Changing a nanobody against a putative transcriptional regulator from Caldisphaera

The starting design is a 112-residue nanobody that sits against helices, strands and a proline-rich loop of its target, a putative transcriptional regulator from Caldisphaera. All structures and changes in binding described here come from prediction, not from measurement.

Target sequence: MSQDKCELTQNLWEKLAKKWTLAVVYNLGKSNGSGFNELKNNIGNISPSSLVERLTELESMGIIKREVIPNKPPRVLYKLTKKGEELYNILDQLVSWYLKNSEVIIGNKEIA

Starting nanobody: EVQLVESGGGLVQAGGSLRLSCVASGIPFFFFESAWYRQPPGNERDWVATIIGGETYEADSVKGRFTVSRDNAKNTLYLQMNSLEPEDTATYYCWDEIYDIWGQGTLVTVSS

Predicted starting complex, target first:
């Protein structure tokens, strides 16, 4: 339980708590696949290089996948995997908790 | 501001080879979803080859003869063109999806 769990938890934080990482997962969970620039625009204020880095890491973790549509030229959609959908469901619960507990901070009653 | 500059074009005899380069400048750049297109004289721009992450895709007309690659340490995208045919005569352009930018092109002329 002790050392191995501590290391796994630290790895979790180092990877998932990076800026933008959970925003990428959450935005992909709100859509049925997204191209790179659509995703970048939906997140807002993320640089292309930061988004590339986050997508690469999430793919290596098996949380997202690239689906290549075999057109000419090919087209790319980023999607959640089954594992990624499970993470999205946890994040959606977190968002619900936040909205209930932080209404004064939000100041907006209509959330999409 | 990011700019793409192609080079390596020229006159070559049928059966010959050329290697085109596309150098990115302006800021640190990373070729991630990038492509080569070509415009034959008097015709529309046609897709040639694409690199997505570490995978490559080629149009049927160049499959087995052209190879796209990258060297991100040098901010350069390459197109290796082998077994050139007169029908490959065109202005070749590199394009990057992430920044949605085009180079100005390099002319390849293949003589019979």
């Amino acid at each position: 339980m002790s050392q191995d769990k501590c290391e796994l938890t630290q790895n979790l934080w180092e990877k998932l708590a990076k800026k933008w990482t959970l925003a990428v997962v959450y935005n992909l969970g709100k859509s049925n696949g997204s191209g790179f620039n659509e995703l970048k625009n939906n997140i807002g204020n993320i640089s292309p290089s930061s988004l590339v880095e986050r997508l690469t890491e999430l793919e290596s973790m098996g949380i997202i996948k690239r689906e290549v549509i075999p057109n000419k030229p090919p087209r790319v959609l980023y999607k959640l995997t089954k594992k990624g959908e499970e993470l999205y469901n946890i994040l959606d619960q977190l968002v619900s908790w936040y909205l209930k507990n932080s209404e004064v901070i939000i100041g907006n009653k209509e959330i999409a | 501001e990011v700019q793409l500059v192609e080079s390596g074009g020229g006159l070559v005899q049928a059966g010959g080879s050329l290697r085109l380069s596309c150098v990115a400048s302006g800021i640190p750049f990373f070729f991630f979803e990038s492509a080569w297109y070509r415009q034959p004289p008097g015709n529309e721009r046609d897709w040639v080859a694409t690199i997505i992450g570490g995978e490559t895709y080629e149009a049927d007309s160049v499959k087995g003869r052209f190879t796209v690659s990258r060297d991100n340490a040098k901010n350069t995208l390459y197109l290796q063109m082998n077994s050139l045919e007169p029908e490959d005569t065109a202005t070749y352009y590199c394009w990057d999806e992430i920044y949605d930018i085009w180079g100005q092109g390099t002319l390849v002329t293949v003589s019979s």

Numbering runs sequentially along each chain, with no antibody scheme. In CDR1, Phe30 and Phe32 rest on target Val52, while Glu33 meets target Val76 and hydrogen-bonds to target Tyr78. CDR2 residues Thr50, Ile52 and Tyr57 cover the target's Val68, Pro74 and Val76. Framework Trp47 lies along target Lys72, Pro73 and Pro74, and framework Asp60 forms a salt bridge with that lysine. In CDR3, Glu97, Ile98 and Tyr99 reach the target's helical Phe36, Asn37 and Pro48. This design is the current lead, the design that each round alters and is compared with.

The first round puts valine in place of Ile52 in CDR2, which is predicted to be tolerated. Isoleucine touches target Val68, Pro74 and Val76, whereas valine, one carbon shorter, keeps only Val76. The extra reach seems to matter little, and the current lead stays.

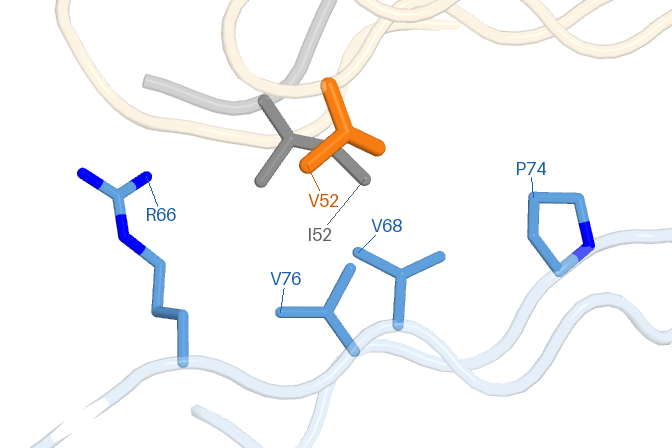
Valine in place of binder Ile52 near target Val68, Pro74 and Val76, with the old side chain gray, the new one orange and target residues blue. Only one of the repeated predictions is pictured each time, with dashes for its possible hydrogen bonds; only those that persist from model to model count as bonds in the text.

Round two combines valine in place of Phe31, valine in place of Ile52 and aspartate in place of Gly53. The set is predicted to be advantageous and becomes the current lead. Glycine only grazes target Arg66, but aspartate forms a salt bridge with it, despite the like charge of target Glu59 nearby. Binder Val52 meets target Val68 and Val76, and binder Val31 brushes target Val52, where binder Pro28 gains contact and Phe30 loses it. The hydrogen bonds from binder Glu33 to target Tyr78 and binder Glu97 to target Asn37 disappear. The salt bridge is a plausible source of the gain, though this round does not isolate it.

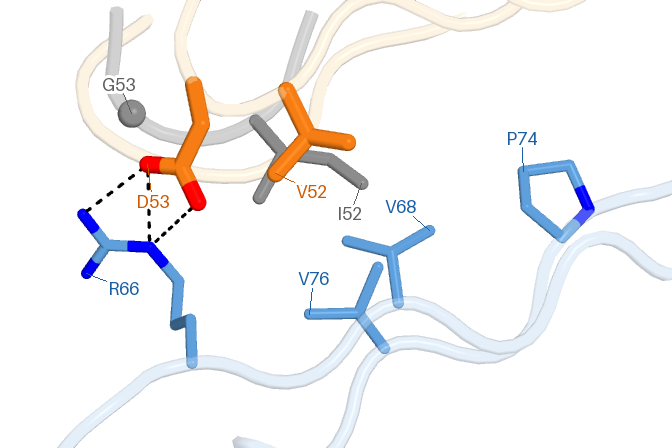
Valine in place of binder Ile52 and aspartate in place of Gly53, with target Arg66, Val68, Pro74 and Val76.

Leucine in place of Pro28, in CDR1, is predicted to be damaging in round three. Proline lies against target Ser49 and Val52, while leucine keeps only Ser49. Losing that nonpolar contact, or the ring's restraint on the loop, could explain the cost.

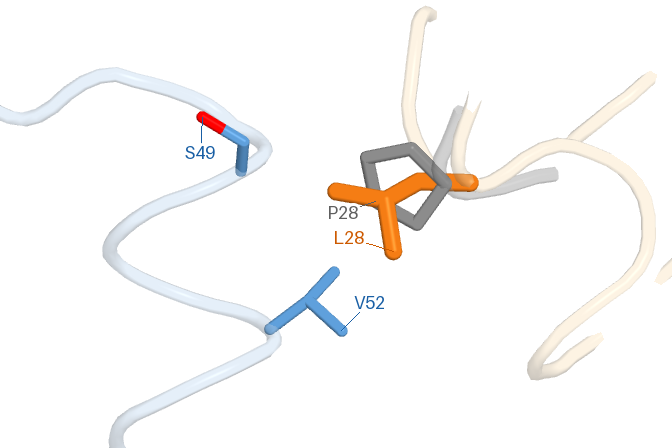
Leucine in place of binder Pro28, with target Ser49 and Val52.

Round four brings isoleucine in place of Val31, tryptophan in place of Glu33 and tyrosine in place of Asp53, and the prediction is that they are damaging. Tyrosine leans on target Arg66 and hydrogen-bonds to target Tyr78, but cannot form the salt bridge. Tryptophan meets only target Val76, as glutamate did, and Ile31 finds no lasting partner. Binder Pro28 and Phe32 also lose helix contacts, so the cost may be shared.

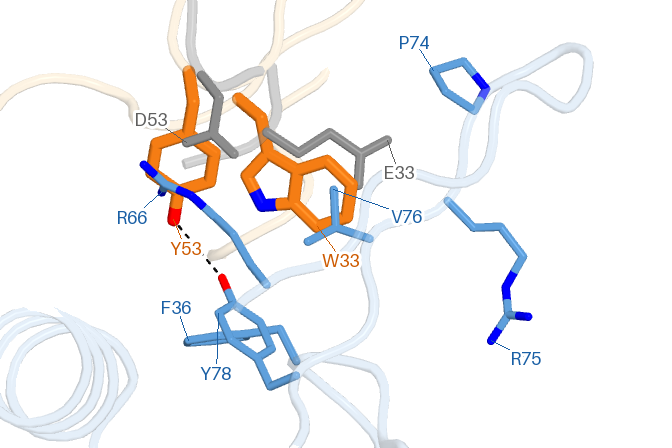
Tyrosine in place of binder Asp53 and tryptophan in place of Glu33, with target Arg66, Val76, Tyr78 and their neighbors.

Round five places asparagine in place of Val52, phenylalanine in place of Asp53, and glutamine in place of both Glu97 and Ile98. This is predicted to be severely damaging, and no reliable binding arrangement emerges. In the current lead, binder Val52 covers the target's strand valines and Ile98 covers target Phe36, Pro48 and Val52. Polar amides probably suit these surfaces poorly, and the charge facing target Arg66 is removed too.

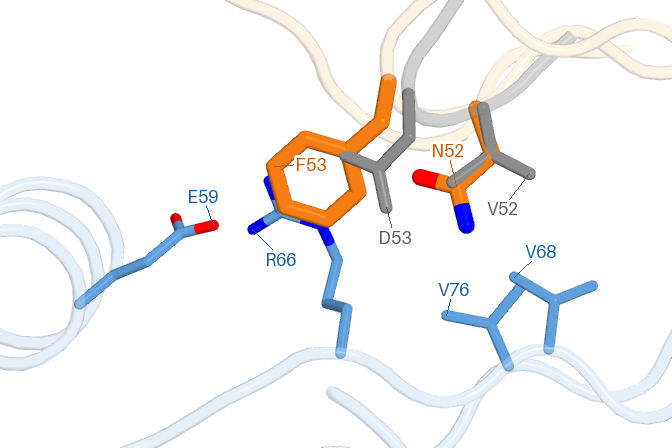
Phenylalanine in place of binder Asp53 and asparagine in place of Val52, overlaid on the earlier pose with target Glu59, Arg66, Val68 and Val76.

In round six, threonine in place of Asp53 is predicted to be damaging. The neutral threonine only skims target Arg66, and binder Pro28 and Glu97 lose helix contacts. Because this change stands alone, it shows that the position matters, most likely through the charge pair.

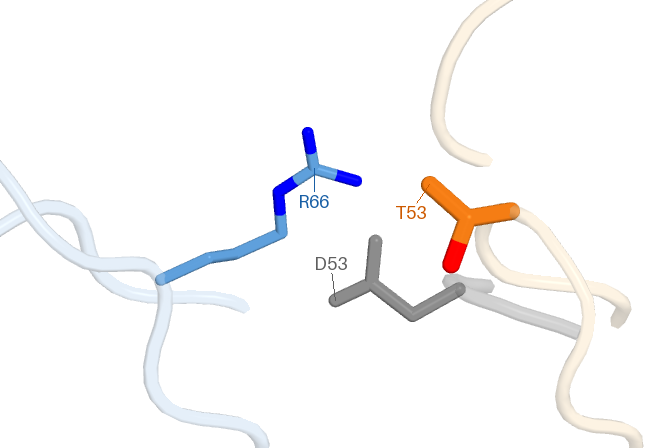
Threonine in place of binder Asp53, with target Arg66.

Round seven has alanine in place of Pro28, tyrosine in place of Asp53 and leucine in place of Glu58, a combination predicted to be strongly damaging. Alanine loses target Ser49 and Val52, and tyrosine trades the salt bridge to target Arg66 for a hydrogen bond. Binder position 58 stays out of contact, and binder Glu97 loses its hydrogen bond to target Tyr78. Positions 28 and 53 have each proved sensitive alone, so their costs may add. The round-two design remains the current lead.

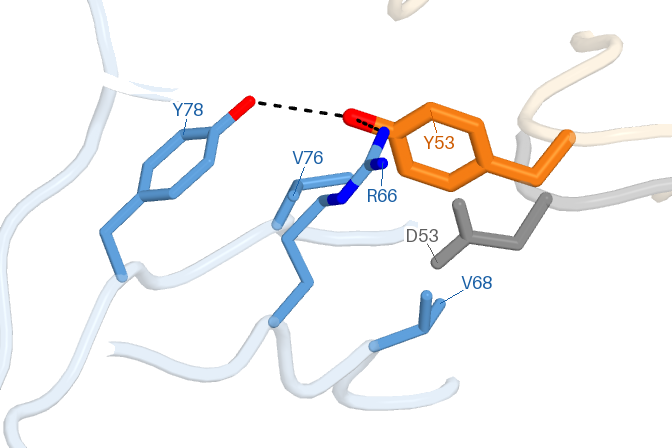
Tyrosine in place of binder Asp53, with target Arg66, Val68, Val76 and Tyr78.

Round eight introduces glycine in place of Phe32, leucine in place of Glu33, phenylalanine in place of Tyr57 and tyrosine in place of Glu58. Together they are predicted to be advantageous, and all four pass into the current lead. Glycine gives up broad contact with target Phe36, Val52, Leu55, Arg66 and Tyr78, retaining just a graze of Arg66. Leucine adds target Arg75 to Val76, Phe57 adds target Pro70 to Val68 and Pro74, and Tyr58 brushes target Lys72. Binder Glu97 regains its backbone hydrogen bond to target Asn37, while binder Pro28 leaves the helix and binder Val52 loses target Val76. Better nonpolar cover of the strands and loop may outweigh the losses, but no change can be credited alone.

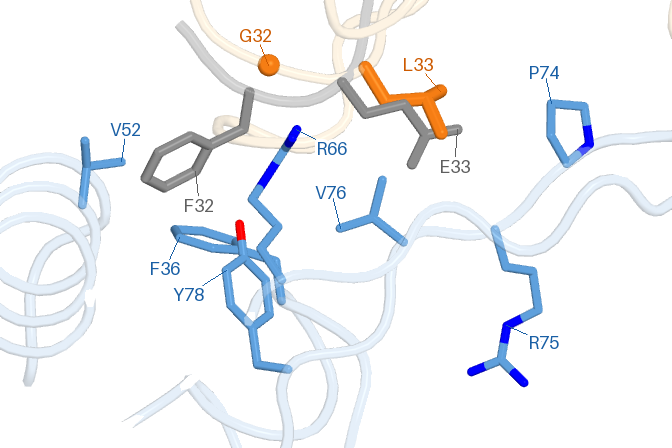
Glycine in place of binder Phe32 and leucine in place of Glu33, with target Phe36, Val52, Arg66, Arg75, Val76 and their neighbors.

Methionine in place of Tyr58, in round nine, is predicted to be tolerated. Either side chain only grazes target Lys72, suggesting that this CDR2 position needs no aromatic ring. The current lead keeps tyrosine.

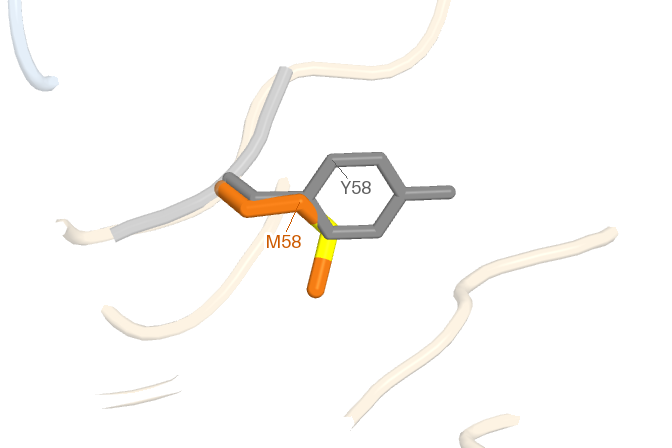
Methionine in place of binder Tyr58, with no target residue close enough to draw.

For round ten, the changes are arginine in place of Leu33, threonine in place of Asp53, methionine in place of Phe57 and tyrosine in place of Glu97. They are predicted to be severely damaging, leaving no dependable model of the complex. Arginine would bring positive charge to where leucine meets target Arg75, threonine cannot pair its charge with target Arg66, and methionine removes the ring over the target's prolines. Glu97, which meets target Phe36 and Asn37, is replaced too, so the cause is unresolved.

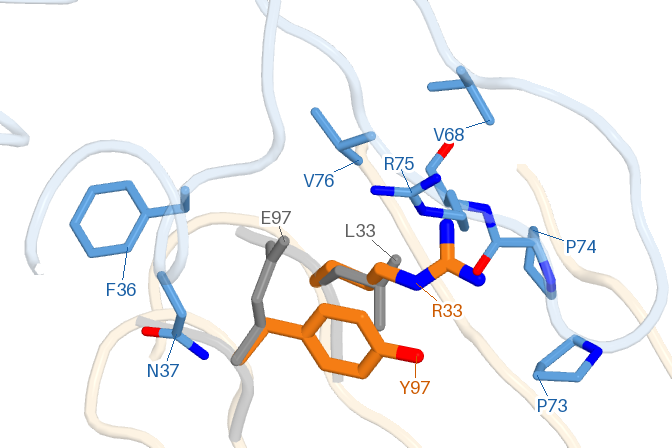
Arginine in place of binder Leu33 and tyrosine in place of Glu97, overlaid on the earlier pose with target Phe36, Asn37, Arg75, Val76 and their neighbors.

Round eleven tests asparagine in place of Ser34, which is predicted to be advantageous and joins the current lead. Neither residue holds contact with the target, although binder Val31 now settles on target Val52. An indirect effect on the shape of CDR1 is possible, but the contacts do not establish one.

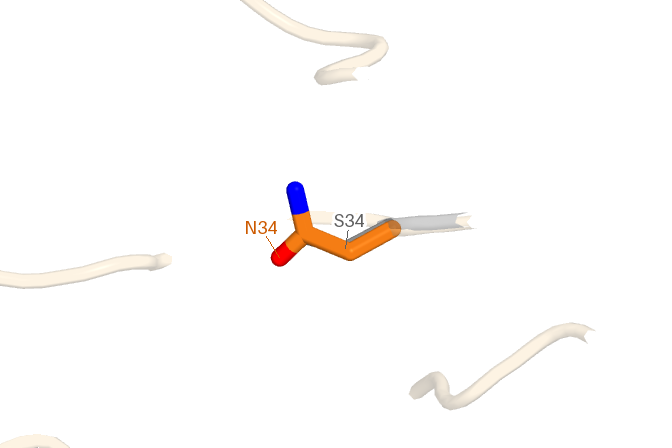
Asparagine in place of binder Ser34, with no target residue close enough to draw.

In round twelve, proline in place of Val31, isoleucine in place of Phe57 and proline in place of Tyr99 are together predicted to be damaging. Pro31 leaves target Val52, which binder Phe30 picks up, and only skims target Arg66. Ile57 keeps target Pro70 and Pro74 but loses Val68, while Pro99 still meets target Pro48. The smaller footprint at 57 or the new backbone restraints could be responsible.

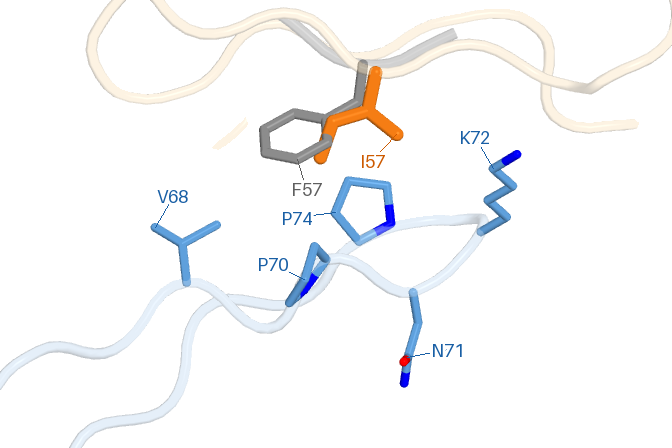
Isoleucine in place of binder Phe57, with target Val68, Pro70, Asn71, Lys72 and Pro74.

Round thirteen uses serine in place of Thr50, glutamine in place of Asp53, lysine in place of Glu97 and tryptophan in place of Ile98. The predicted effect is severely damaging, and the nanobody's placement becomes uncertain. Serine trims a side chain that rests on target Pro74, glutamine removes the charge facing target Arg66, and lysine reverses the charge near target Asn37. Tryptophan may also crowd target Phe36 and Val52, where isoleucine fits.

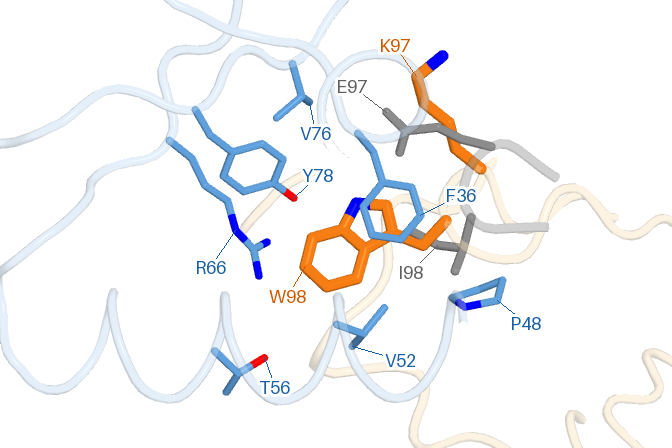
Tryptophan in place of binder Ile98 and lysine in place of Glu97, with target Phe36, Pro48, Val52, Arg66 and their neighbors.

Leucine in place of Phe29, glycine in place of Phe30 and leucine in place of Thr56 make up round fourteen, and are predicted to be tolerated. None of these binder positions holds contact with the target before or after, which probably explains why two rings can go unmissed. The current lead is unchanged.

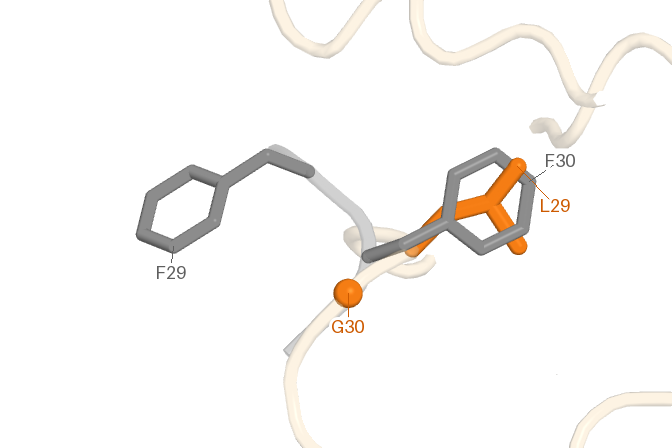
Leucine in place of binder Phe29 and glycine in place of Phe30, with the old binder overlaid on the new pose and no target residue close enough to draw.

Round fifteen pairs methionine in place of Leu33 and glutamate in place of Asp53 with tyrosine in place of both Phe57 and Ile98. The set is predicted to be damaging. Glutamate keeps the salt bridge to target Arg66, and both tyrosines keep their predecessors' partners. Methionine exchanges target Arg75 for Pro74, and binder Val31 loses target Val52. These modest shifts do not clearly explain the result, but keeping the salt bridge is evidently not enough.

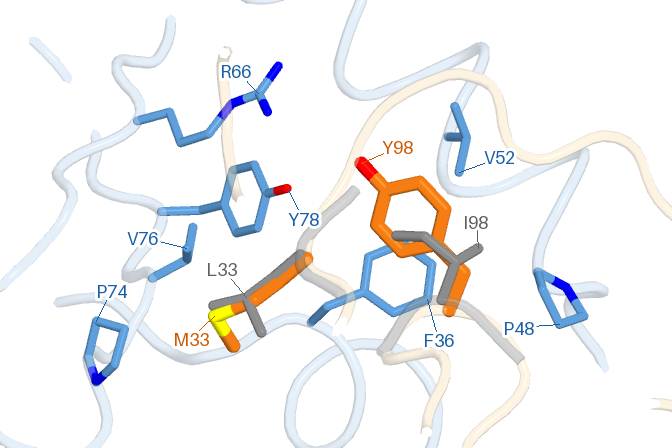
Tyrosine in place of binder Ile98 and methionine in place of Leu33, with target Phe36, Val52, Pro74, Val76 and their neighbors.

Round sixteen makes phenylalanine in place of Leu33, isoleucine in place of Glu97, valine in place of Tyr99 and serine in place of Asp100. Predicted to be severely damaging, these changes yield no trustworthy pose. In the current lead, Glu97 and Asp100 meet target Asn37, and Tyr99 covers target Pro48. Altering all three may unsettle CDR3, and phenylalanine may be too bulky beside target Arg75 and Val76.

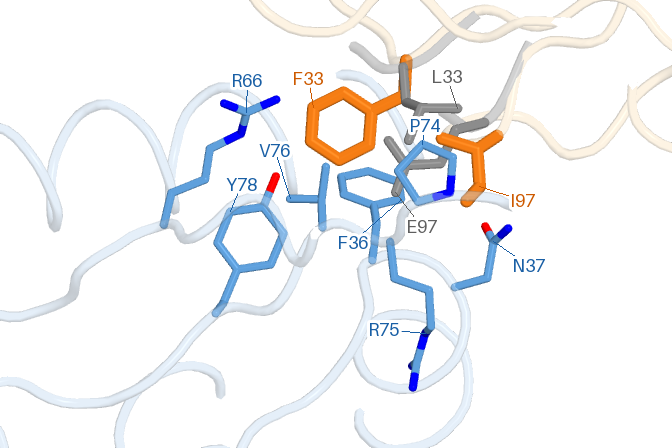
Phenylalanine in place of binder Leu33 and isoleucine in place of Glu97, overlaid on the earlier pose with target Phe36, Asn37, Arg75, Val76 and their neighbors.

In round seventeen, valine in place of Glu55 is predicted to be tolerated. Neither side chain at this CDR2 position engages the target. Binder Lys63 comes near the like charge of target Lys72 without evident cost, and the current lead keeps glutamate.

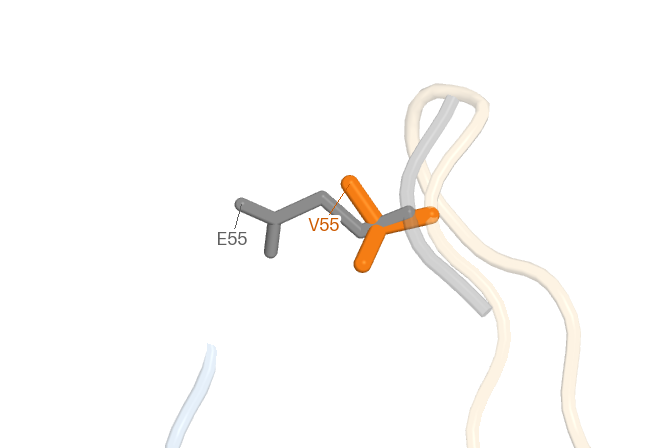
Valine in place of binder Glu55, with no target residue close enough to draw.

The best design overall is the one from round eleven, predicted to bind far better than the start and with a confidently modelled interface. It carries Val31, Gly32, Leu33, Asn34, Val52, Asp53, Phe57 and Tyr58.

Final nanobody: EVQLVESGGGLVQAGGSLRLSCVASGIPFFVGLNAWYRQPPGNERDWVATIVDGETFYADSVKGRFTVSRDNAKNTLYLQMNSLEPEDTATYYCWDEIYDIWGQGTLVTVSS

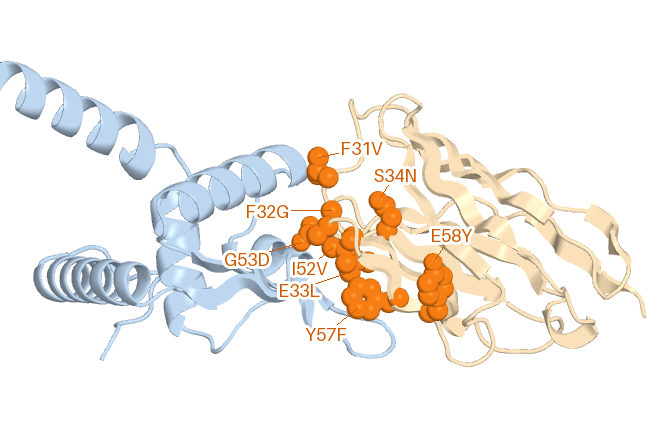
The final complex, with the target pale blue, the binder pale orange and side chains that differ from the start as orange spheres.

Against this target, the predictions favor nonpolar cover of the strands and proline-rich loop, flanked by charge pairs. Binder Leu33 lies on target Arg75 and Val76, binder Val52 on target Val68, and binder Phe57 on target Val68, Pro70 and Pro74, supported by binder Trp47 and Thr50. Binder Asp53 pairs with target Arg66, and binder Asp60, never varied, with target Lys72. On the helices, the favored design sets its aliphatic Val31 and Ile98 against target Val52, with Ile98 also on target Phe36, Tyr99 on target Pro48, and the acidic Glu97 and Asp100 by target Asn37. Asparagine is preferred to serine at binder position 34, for unclear reasons, while binder positions 29, 30, 55, 56 and 58 appear permissive.

The predictions argue against neutral residues at binder position 53 and, at least while it touches the helix, against replacing binder Pro28. They also discourage changing several contact residues alongside Glu97, since every such set loses a reliable pose, though the part played by Glu97 itself remains unknown.